Designing a nanobody against a Bacillus DUF2524 protein

The target is a DUF2524 domain-containing protein from Bacillus, possibly just one domain of it: MELVQERKDDLNKKVMDKVQQLQVKFTQERTVELNDEMKQAMEEKIILESFISEQEGTIPDVVLVTLKQKIRRLNSDIKVCEARLKAYK

The starting nanobody, numbered sequentially along its chain: QVQLVESGGGLVRTGGSLRLSCAASGSISGNRLDKWYRQAPGLQREWIATISSLGIKVYASSVEGRFTGSRENEETVYLYLNNLEPEDTAVYYCEVELYADGVSYWGQGTQVTVSS

The predicted pose of the binder on its target:
């Protein structure tokens, strides 16, 4: 009786420990992925902004609008990544 | 309210070097871009460098190879100016752009004067 309850308690603890290990591993993997996505979006944004800055006045208006729209999407992507990273803290 | 302070400007001879700094007076949290600009008298402001919080650095072609940006910490960024020429004479400004809010902060500028 007491030994059976002790075995159940040990098993429950082992399951909970394993669940925690898997949650930590998942969080670490998602954190790496989110940081990589954010870094890529930052790099793309910086490249586009530097191009616009150096070519100011020579970029056709329709191209400039398209580049600025892409930059706005990149800003949103970075914001989403940052918010998700905060959620894992 | 956060304020940015540029410093390190001054008078230097052609071929000289200076280190500019951009320091925040308060807490700025989150990922950001630290940008440097300059404005010579009578000219439009010119972008010269971008340093990201994740280590990406990009320079305008007019300064690449001579200027180097580095991030000291979350509050302070440096811009090293080497092999200075009279054409580099300008007021240098930093801008900090925060991604989460889409808000930018600007400093008051620091004067760099390069004599021949």
């Amino acid at each position: 009786m007491e030994l059976v309850q002790e075995r159940k308690d040990d098993l429950n603890k082992k399951v909970m420990d394993k669940v925690q290990q898997l949650q930590v591993k998942f969080t670490q993997e998602r954190t790496v992925e989110l940081n990589d996505e954010m870094k890529q979006a930052m790099e793309e944004k910086i490249i586009l902004e530097s191009f616009i800055s150096e070519q100011e006045g020579t970029i056709p208006d329709v191209v400039l609008v398209t580049l600025k729209q892409k930059i706005r999407r990149l800003n949103s992507d970075i914001k989403v990544c940052e918010a998700r990273l905060k959620a894992y803290k | 309210q956060v304020q940015l302070v540029e410093s390190g400007g001054g008078l230097v001879r052609t071929g000289g070097s200076l280190r500019l700094s951009c320091a925040a007076s308060g807490s700025i949290s989150g990922n950001r871009l630290d940008k440097w600009y300059r404005q010579a008298p009578g000219l439009q402001r010119e972008w010269i460098a971008t340093i990201s919080s994740l280590g990406i650095k990009v320079y305008a072609s007019s300064v690449e190879g001579r200027f180097t940006g580095s991030r000291e910490n979350e509050e302070t960024v440096y811009l090293y100016l080497n092999n200075l020429e009279p054409e580099d004479t300008a007021v240098y400004y930093c801008e900090v752009e925060l991604y989460a809010d889409g808000v930018s902060y600007w400093g008051q500028g620091t004067q760099v004067t390069v004599s021949s």

All structures and binding effects here are computed predictions, not laboratory measurements.

What happens when the first trial makes the replacements K35Y in CDR1 and S52K in CDR2? The modelled interface deteriorates sharply. In the starting binder, Lys35 forms a salt bridge with the target's Glu49, while Ser52 only grazes the target's Ile46. Tyrosine gives up that charge pair and lysine adds a long charged chain, but the variant cannot be placed reliably, so the cause is unclear.

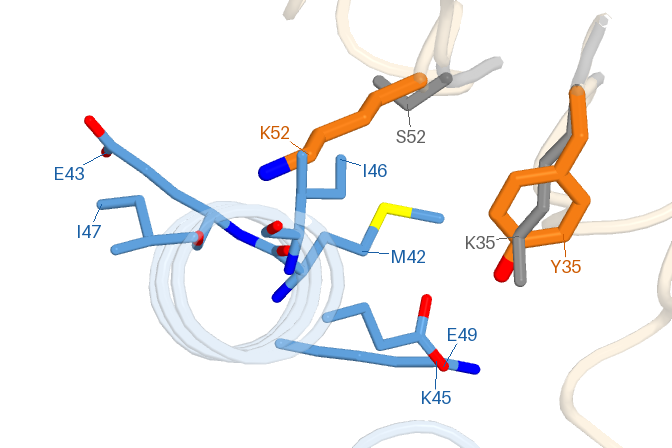
S52K and K35Y overlaid on the earlier pose near target Ile46 and Glu49, with old side chains gray, new ones orange and target residues blue. These views use one predicted model apiece and draw its polar contacts as dashes; the discussion ignores those that don't recur across predictions.

How does the starting design respond to L54W in CDR2 with E97W in CDR3? The pair is strongly disfavored by the calculation. The binder's Leu54 rests against target Lys39 and Met42, and its Glu97 pairs with target Lys45, despite lying near the like-charged Glu49. No dependable pose emerges; the lost salt bridge or the bulk of either tryptophan could be responsible.

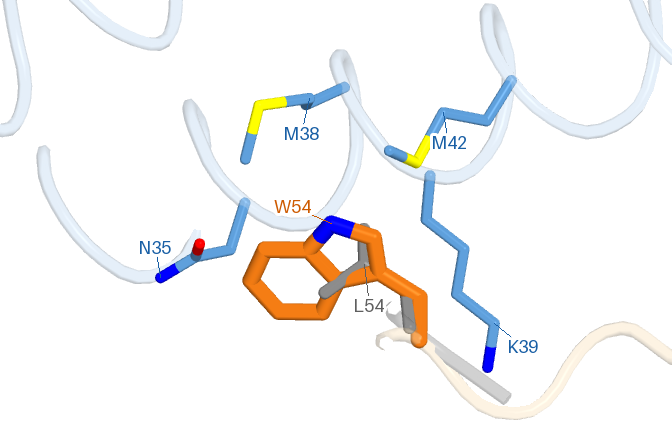
L54W overlaid on the earlier pose, with target Met38, Lys39 and Met42.

What does T50K do alone in CDR2? It is predicted to impair binding greatly. The binder's Thr50 lies against target Ile46. The new binding geometry is uncertain, but a long, charged lysine probably suits this nonpolar contact poorly.

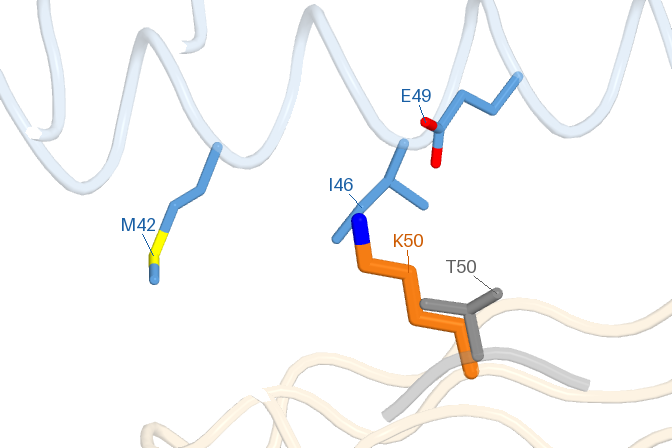
T50K overlaid on the earlier pose, with target Met42, Ile46 and Glu49.

How do L33K in CDR1 and Y99R and A100P in CDR3 fare together? The calculation disfavors them heavily and finds no convincing pose. The binder's Leu33 sits against target Lys45 and Ile46, Tyr99 covers Met42, Lys45 and Ile78, and Ala100 skims Lys79 and Glu82. Two new positive charges near Lys45 may be costly, though proline could also strain the loop.

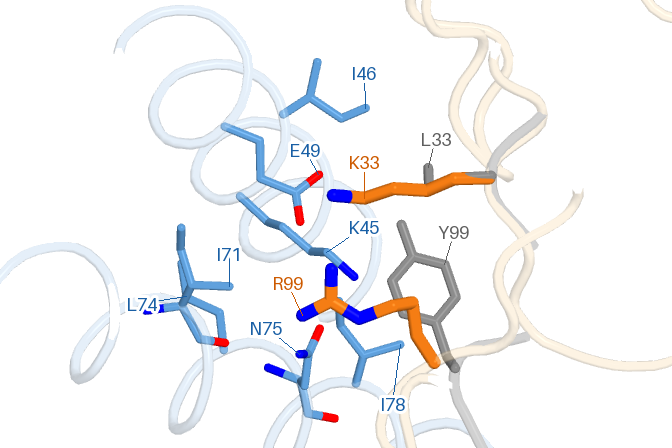
Y99R and L33K overlaid on the earlier pose, with target Lys45, Ile46 and Ile78.

What about Y99R with L33I and K35V? Again the modelled interface deteriorates severely, leaving no trustworthy placement. Isoleucine keeps binder position 33 nonpolar but changes its shape, valine cannot form the salt bridge to target Glu49, and arginine brings charge to a largely hydrophobic patch. Their effects cannot be separated.

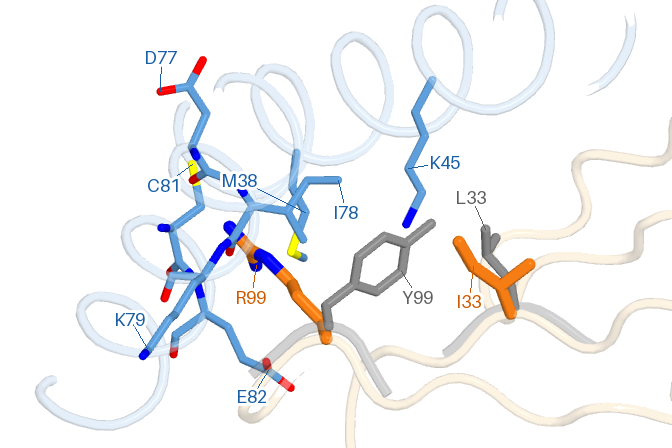
Y99R and L33I overlaid on the earlier pose, with target Lys45, Ile78 and Glu82.

What follows from L54E on its own? It is predicted to impair binding. Glutamate could in principle pair with the target's Lys39, but no reliable pose supports that. The likelier reading is that target Met42 and the hydrocarbon stem of Lys39 prefer a nonpolar neighbor such as the original leucine.

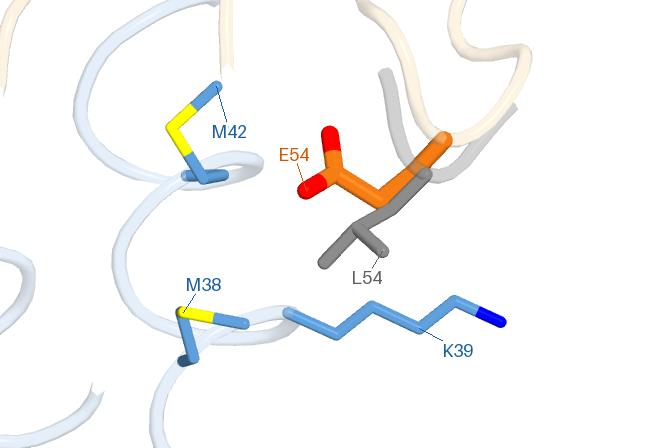
L54E with target Met38, Lys39 and Met42.

How does S53W, next door in CDR2, turn out? The modelled interface deteriorates greatly. The binder's Ser53 makes only a glancing contact with target Met42. Tryptophan may need more room than exists there, although the variant's position is too uncertain to show a clash.

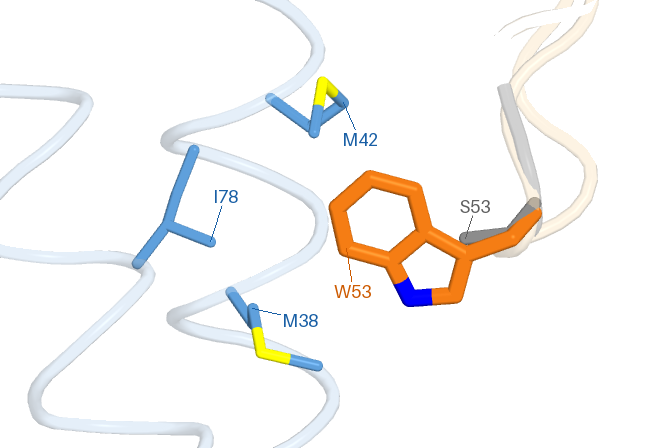
S53W with target Met38, Met42 and Ile78.

What is the effect of G30Y in CDR1 with S53A and I56Y in CDR2? The set is disfavored by the calculation. Of the three original binder residues, only Ile56 is well engaged, meeting target Met42, Glu43 and Ile46; Gly30 has no lasting contact. A tyrosine might fit badly there, but without a credible pose no single replacement can be blamed.

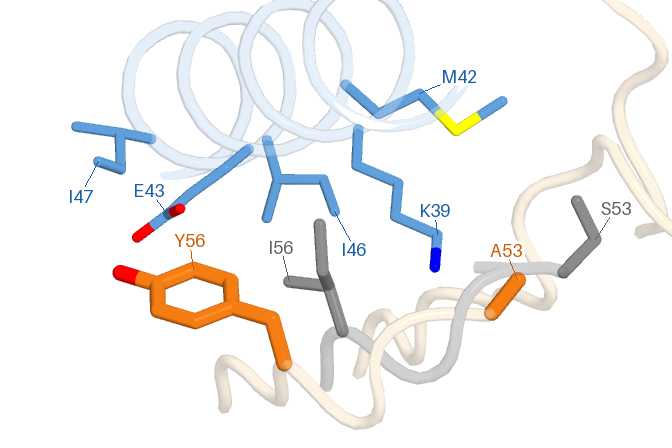
I56Y and S53A with target Met42, Glu43 and Ile46.

What happens when K35Y is paired with L54M? Predicted binding is essentially unchanged, and the starting design remains the best so far. The binder's Tyr35 leans on target Glu49 and hydrogen-bonds to it in place of the salt bridge. Met54 adds target Met38 to Lys39 and Met42, while Tyr99 gains a hydrogen bond to Lys45 and contact with Asn75. Tyr35 can thus be accommodated, which casts suspicion on S52K in the first trial.

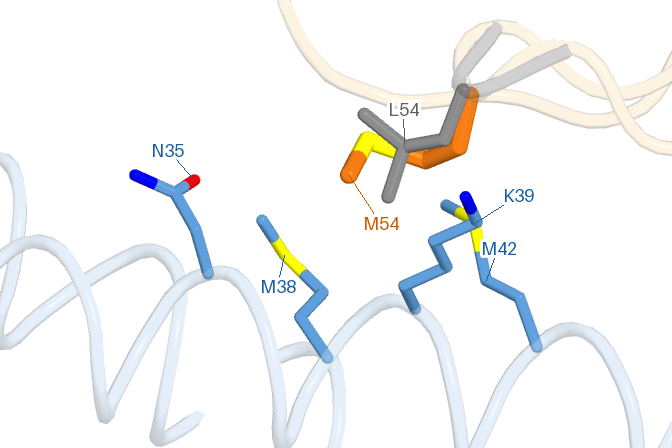
L54M with target Met38, Lys39 and Met42.

How does S52G fare alongside Y99R? The pair is predicted to impair binding severely, and its pose is unresolved. Glycine removes only a faint contact with target Ile46, whereas arginine replaces a well-seated ring. All three variants containing Y99R have done very poorly, suggesting repulsion from target Lys45, though none isolates it.

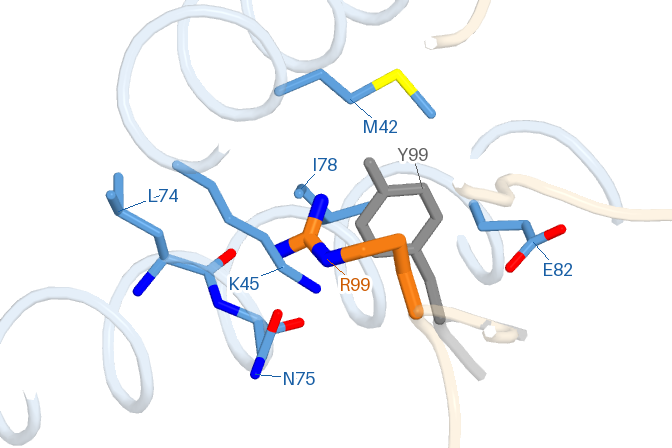
Y99R overlaid on the earlier pose, with target Met42, Lys45 and Ile78.

What does L54F do alone? The modelled interface improves, making this the best design so far. The binder's Phe54 keeps leucine's contacts with target Lys39 and Met42 and extends to Met38, although Asn31 loses touch with Met42. Methionine reached the same residues without a net gain in its paired trial, so the broad, rigid ring may simply fit these flexible side chains better.

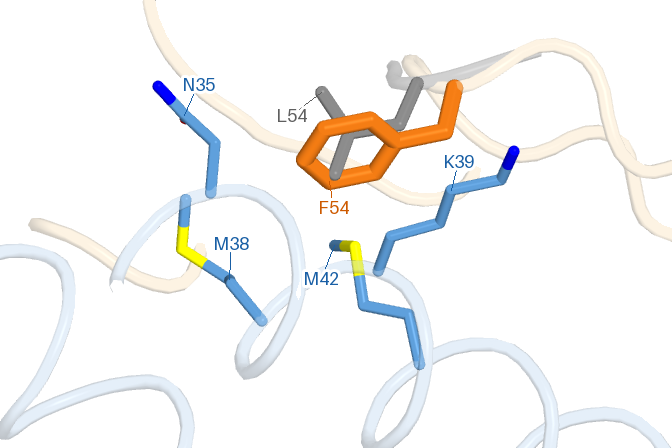
L54F with target Asn35, Met38, Lys39 and Met42.

With Phe54 in place, what comes of N31P in CDR1, I56L and A100S? The calculation favors the trio, and all are carried forward. The binder's Asn31 touched target Met38 and hydrogen-bonded to Glu82; Pro31 gives up that bond but nestles against Met38, Met42 and Glu82. Ser100 now makes a backbone hydrogen bond to Glu82, Leu56 keeps isoleucine's contacts with Glu43 and Ile46, and Tyr99 reaches Asn75. Nonpolar cover for the methionines plausibly helps, but the credit is shared.

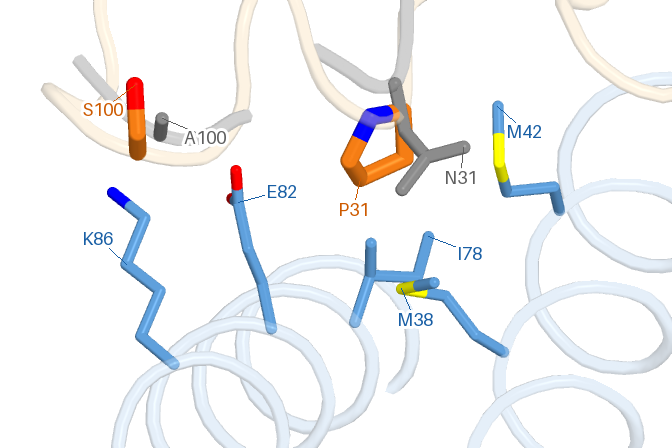
N31P and A100S with target Met38, Met42 and Glu82.

How does that design respond to R32T in CDR1 and Y99V? The pair is predicted to improve binding and is kept. The binder's Val99 loses tyrosine's hydrogen bond to target Lys45, yet lies against Met42 and Lys45 as well as the earlier Asn75 and Ile78. Ser100's bond to Glu82 shifts from backbone to side chain. Thr32, like arginine, just brushes Met42. A compact residue at 99 may sit more snugly, though removing Arg32's charge could also matter.

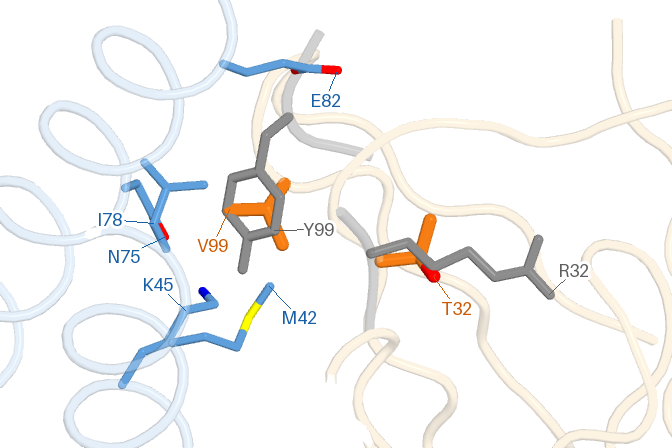
Y99V and R32T with target Met42, Lys45, Asn75 and Ile78.

What do S52G and G55D do in CDR2? The modelled interface improves, giving a new best design so far. Neither new residue holds a steady contact with the target. Around them, the binder's Pro31 and Leu56 gain contact with target Met42 and Val58 with Ser50, while Phe54 loses Met42 and Leu56 loses Ile46. The benefit may come indirectly from loop shape. Gly52's acceptance here also strengthens the case against Y99R.

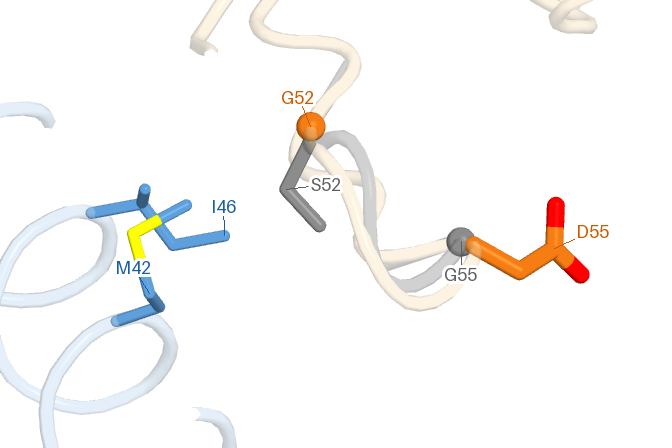
S52G and G55D with target Met42 and Ile46.

What results from the conservative replacements L33I and V99L? They are strongly disfavored by the calculation. The binder's Ile33 retains target Lys45 and Ile46 but loses Met42, while Leu99 touches the same residues as valine. Elsewhere, Pro31 loses Ile78 and Phe54 trades Met38 for Met42, though Leu56 gains Ile46 and Ile47. These shifts hardly explain so large a drop; exact side-chain shape may matter.

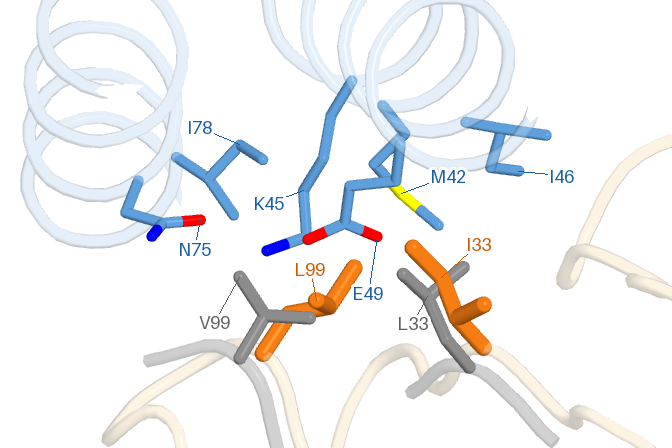
V99L and L33I with target Met42, Lys45, Ile46 and Ile78.

How does the best design so far take G30S with L33Q? Binding is predicted to weaken. The binder's Gln33 stays against target Lys45 and Ile46 but swaps leucine's nonpolar contact with Met42 for a hydrogen bond to its backbone. Ser30, like glycine, hardly reaches Glu82. Asp55 gains a salt bridge to Lys39, while Pro31 loses Ile78 and Leu56 loses Met42. The new polar bonds apparently do not repay the lost hydrophobic contact.

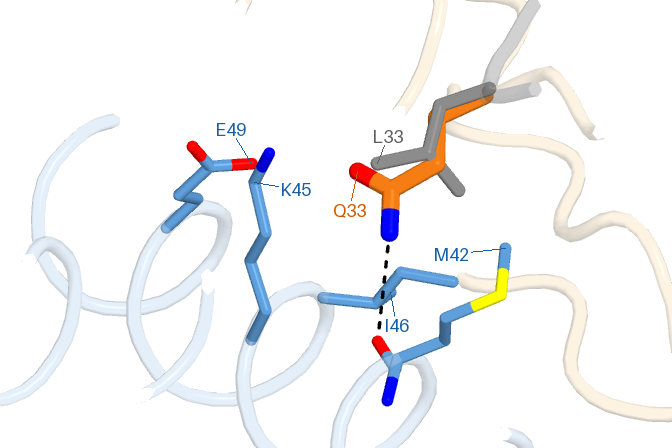
L33Q with target Met42, Lys45 and Ile46.

What happens with P31N, T32H and F54L, two of which restore starting residues? The modelled interface deteriorates markedly. The binder's Asn31 keeps proline's contacts and adds hydrogen bonding to target Glu82, and His32 remains marginal. Leu54, however, holds only target Lys39, where phenylalanine also covered Asn35 and Met38. That loss agrees with the earlier trial of L54F alone, though the other replacements may contribute.

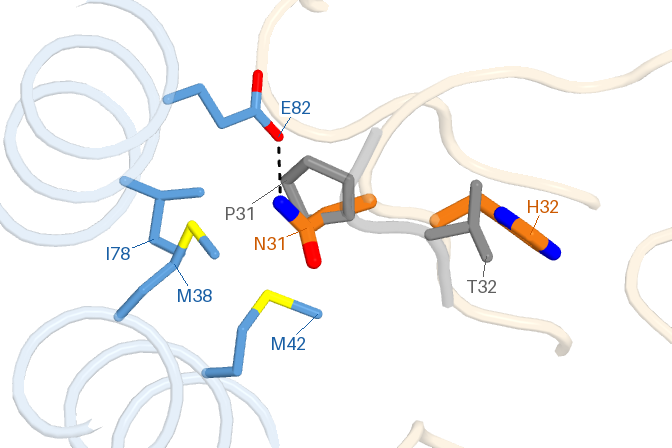
P31N and T32H with target Met38, Met42, Ile78 and Glu82.

What does S100Y do by itself? It is disfavored by the calculation. The binder's Ser100 touches target Lys79 and hydrogen-bonds to Glu82. Tyr100 spreads across Lys79, Glu82 and Ala83 but loses the bond, and neighboring Val99 loses Met42 and Lys45. The larger ring seems to gain surface at the edge at the expense of the center.

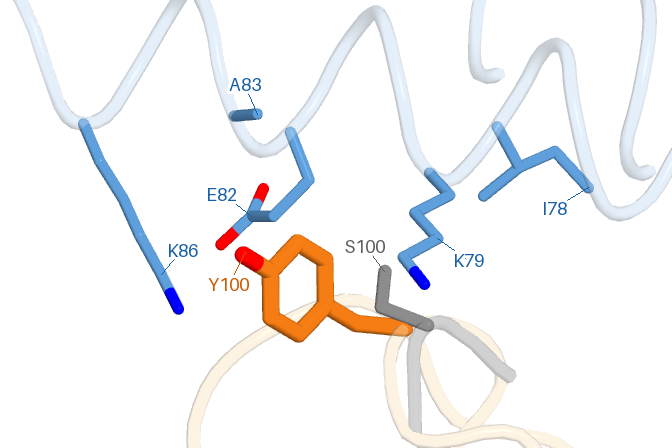
S100Y with target Lys79, Glu82 and Ala83.

The best design overall carries N31P, R32T, S52G, L54F, G55D, I56L, Y99V and A100S. It has a confidently modelled interface and is predicted to bind far better than the start: QVQLVESGGGLVRTGGSLRLSCAASGSISGPTLDKWYRQAPGLQREWIATIGSFDLKVYASSVEGRFTGSRENEETVYLYLNNLEPEDTAVYYCEVELVSDGVSYWGQGTQVTVSS

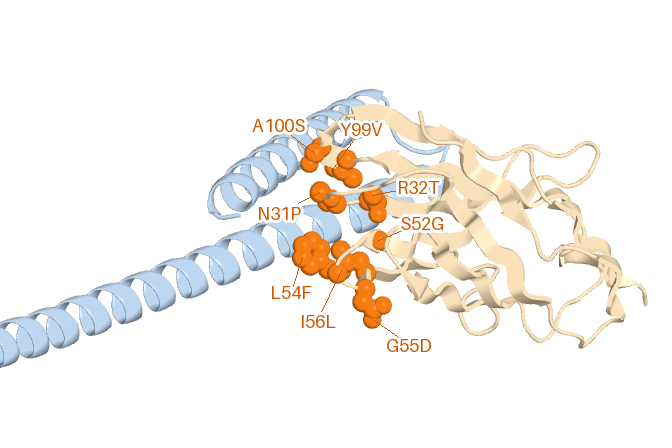
The final complex, with the target pale blue, the binder pale orange and side chains that differ from the start as orange spheres.

For this target, the predictions favor nonpolar side chains closely fitted to the helical surface around its Met38, Met42, Ile46 and Ile78. On the binder, Pro31, Leu33, Leu56 and Val99 surround target Met42, Phe54 covers Asn35, Met38 and Lys39, and Thr50 and Val58 meet Ile46. Phenylalanine at 54 is the only gain shown in isolation; the other retained replacements came in groups.

Polar partners complete the modelled interface: binder Lys35 with target Glu49, Glu97 with Lys45, and a small hydrogen-bonding Ser100 with Glu82. The framework's Trp47 lies against target Ser50, Ser53 and Glu54, and its Ser61 bonds to Glu54, though neither was varied.

The calculations argue against lysine at binder position 50, glutamate at 54, and bulky rings at 53 or 100. Less directly, they disfavor arginine at 99 and replacing Leu33. They favor preserving the snug hydrophobic center over adding bulk or hydrogen bonds at its expense.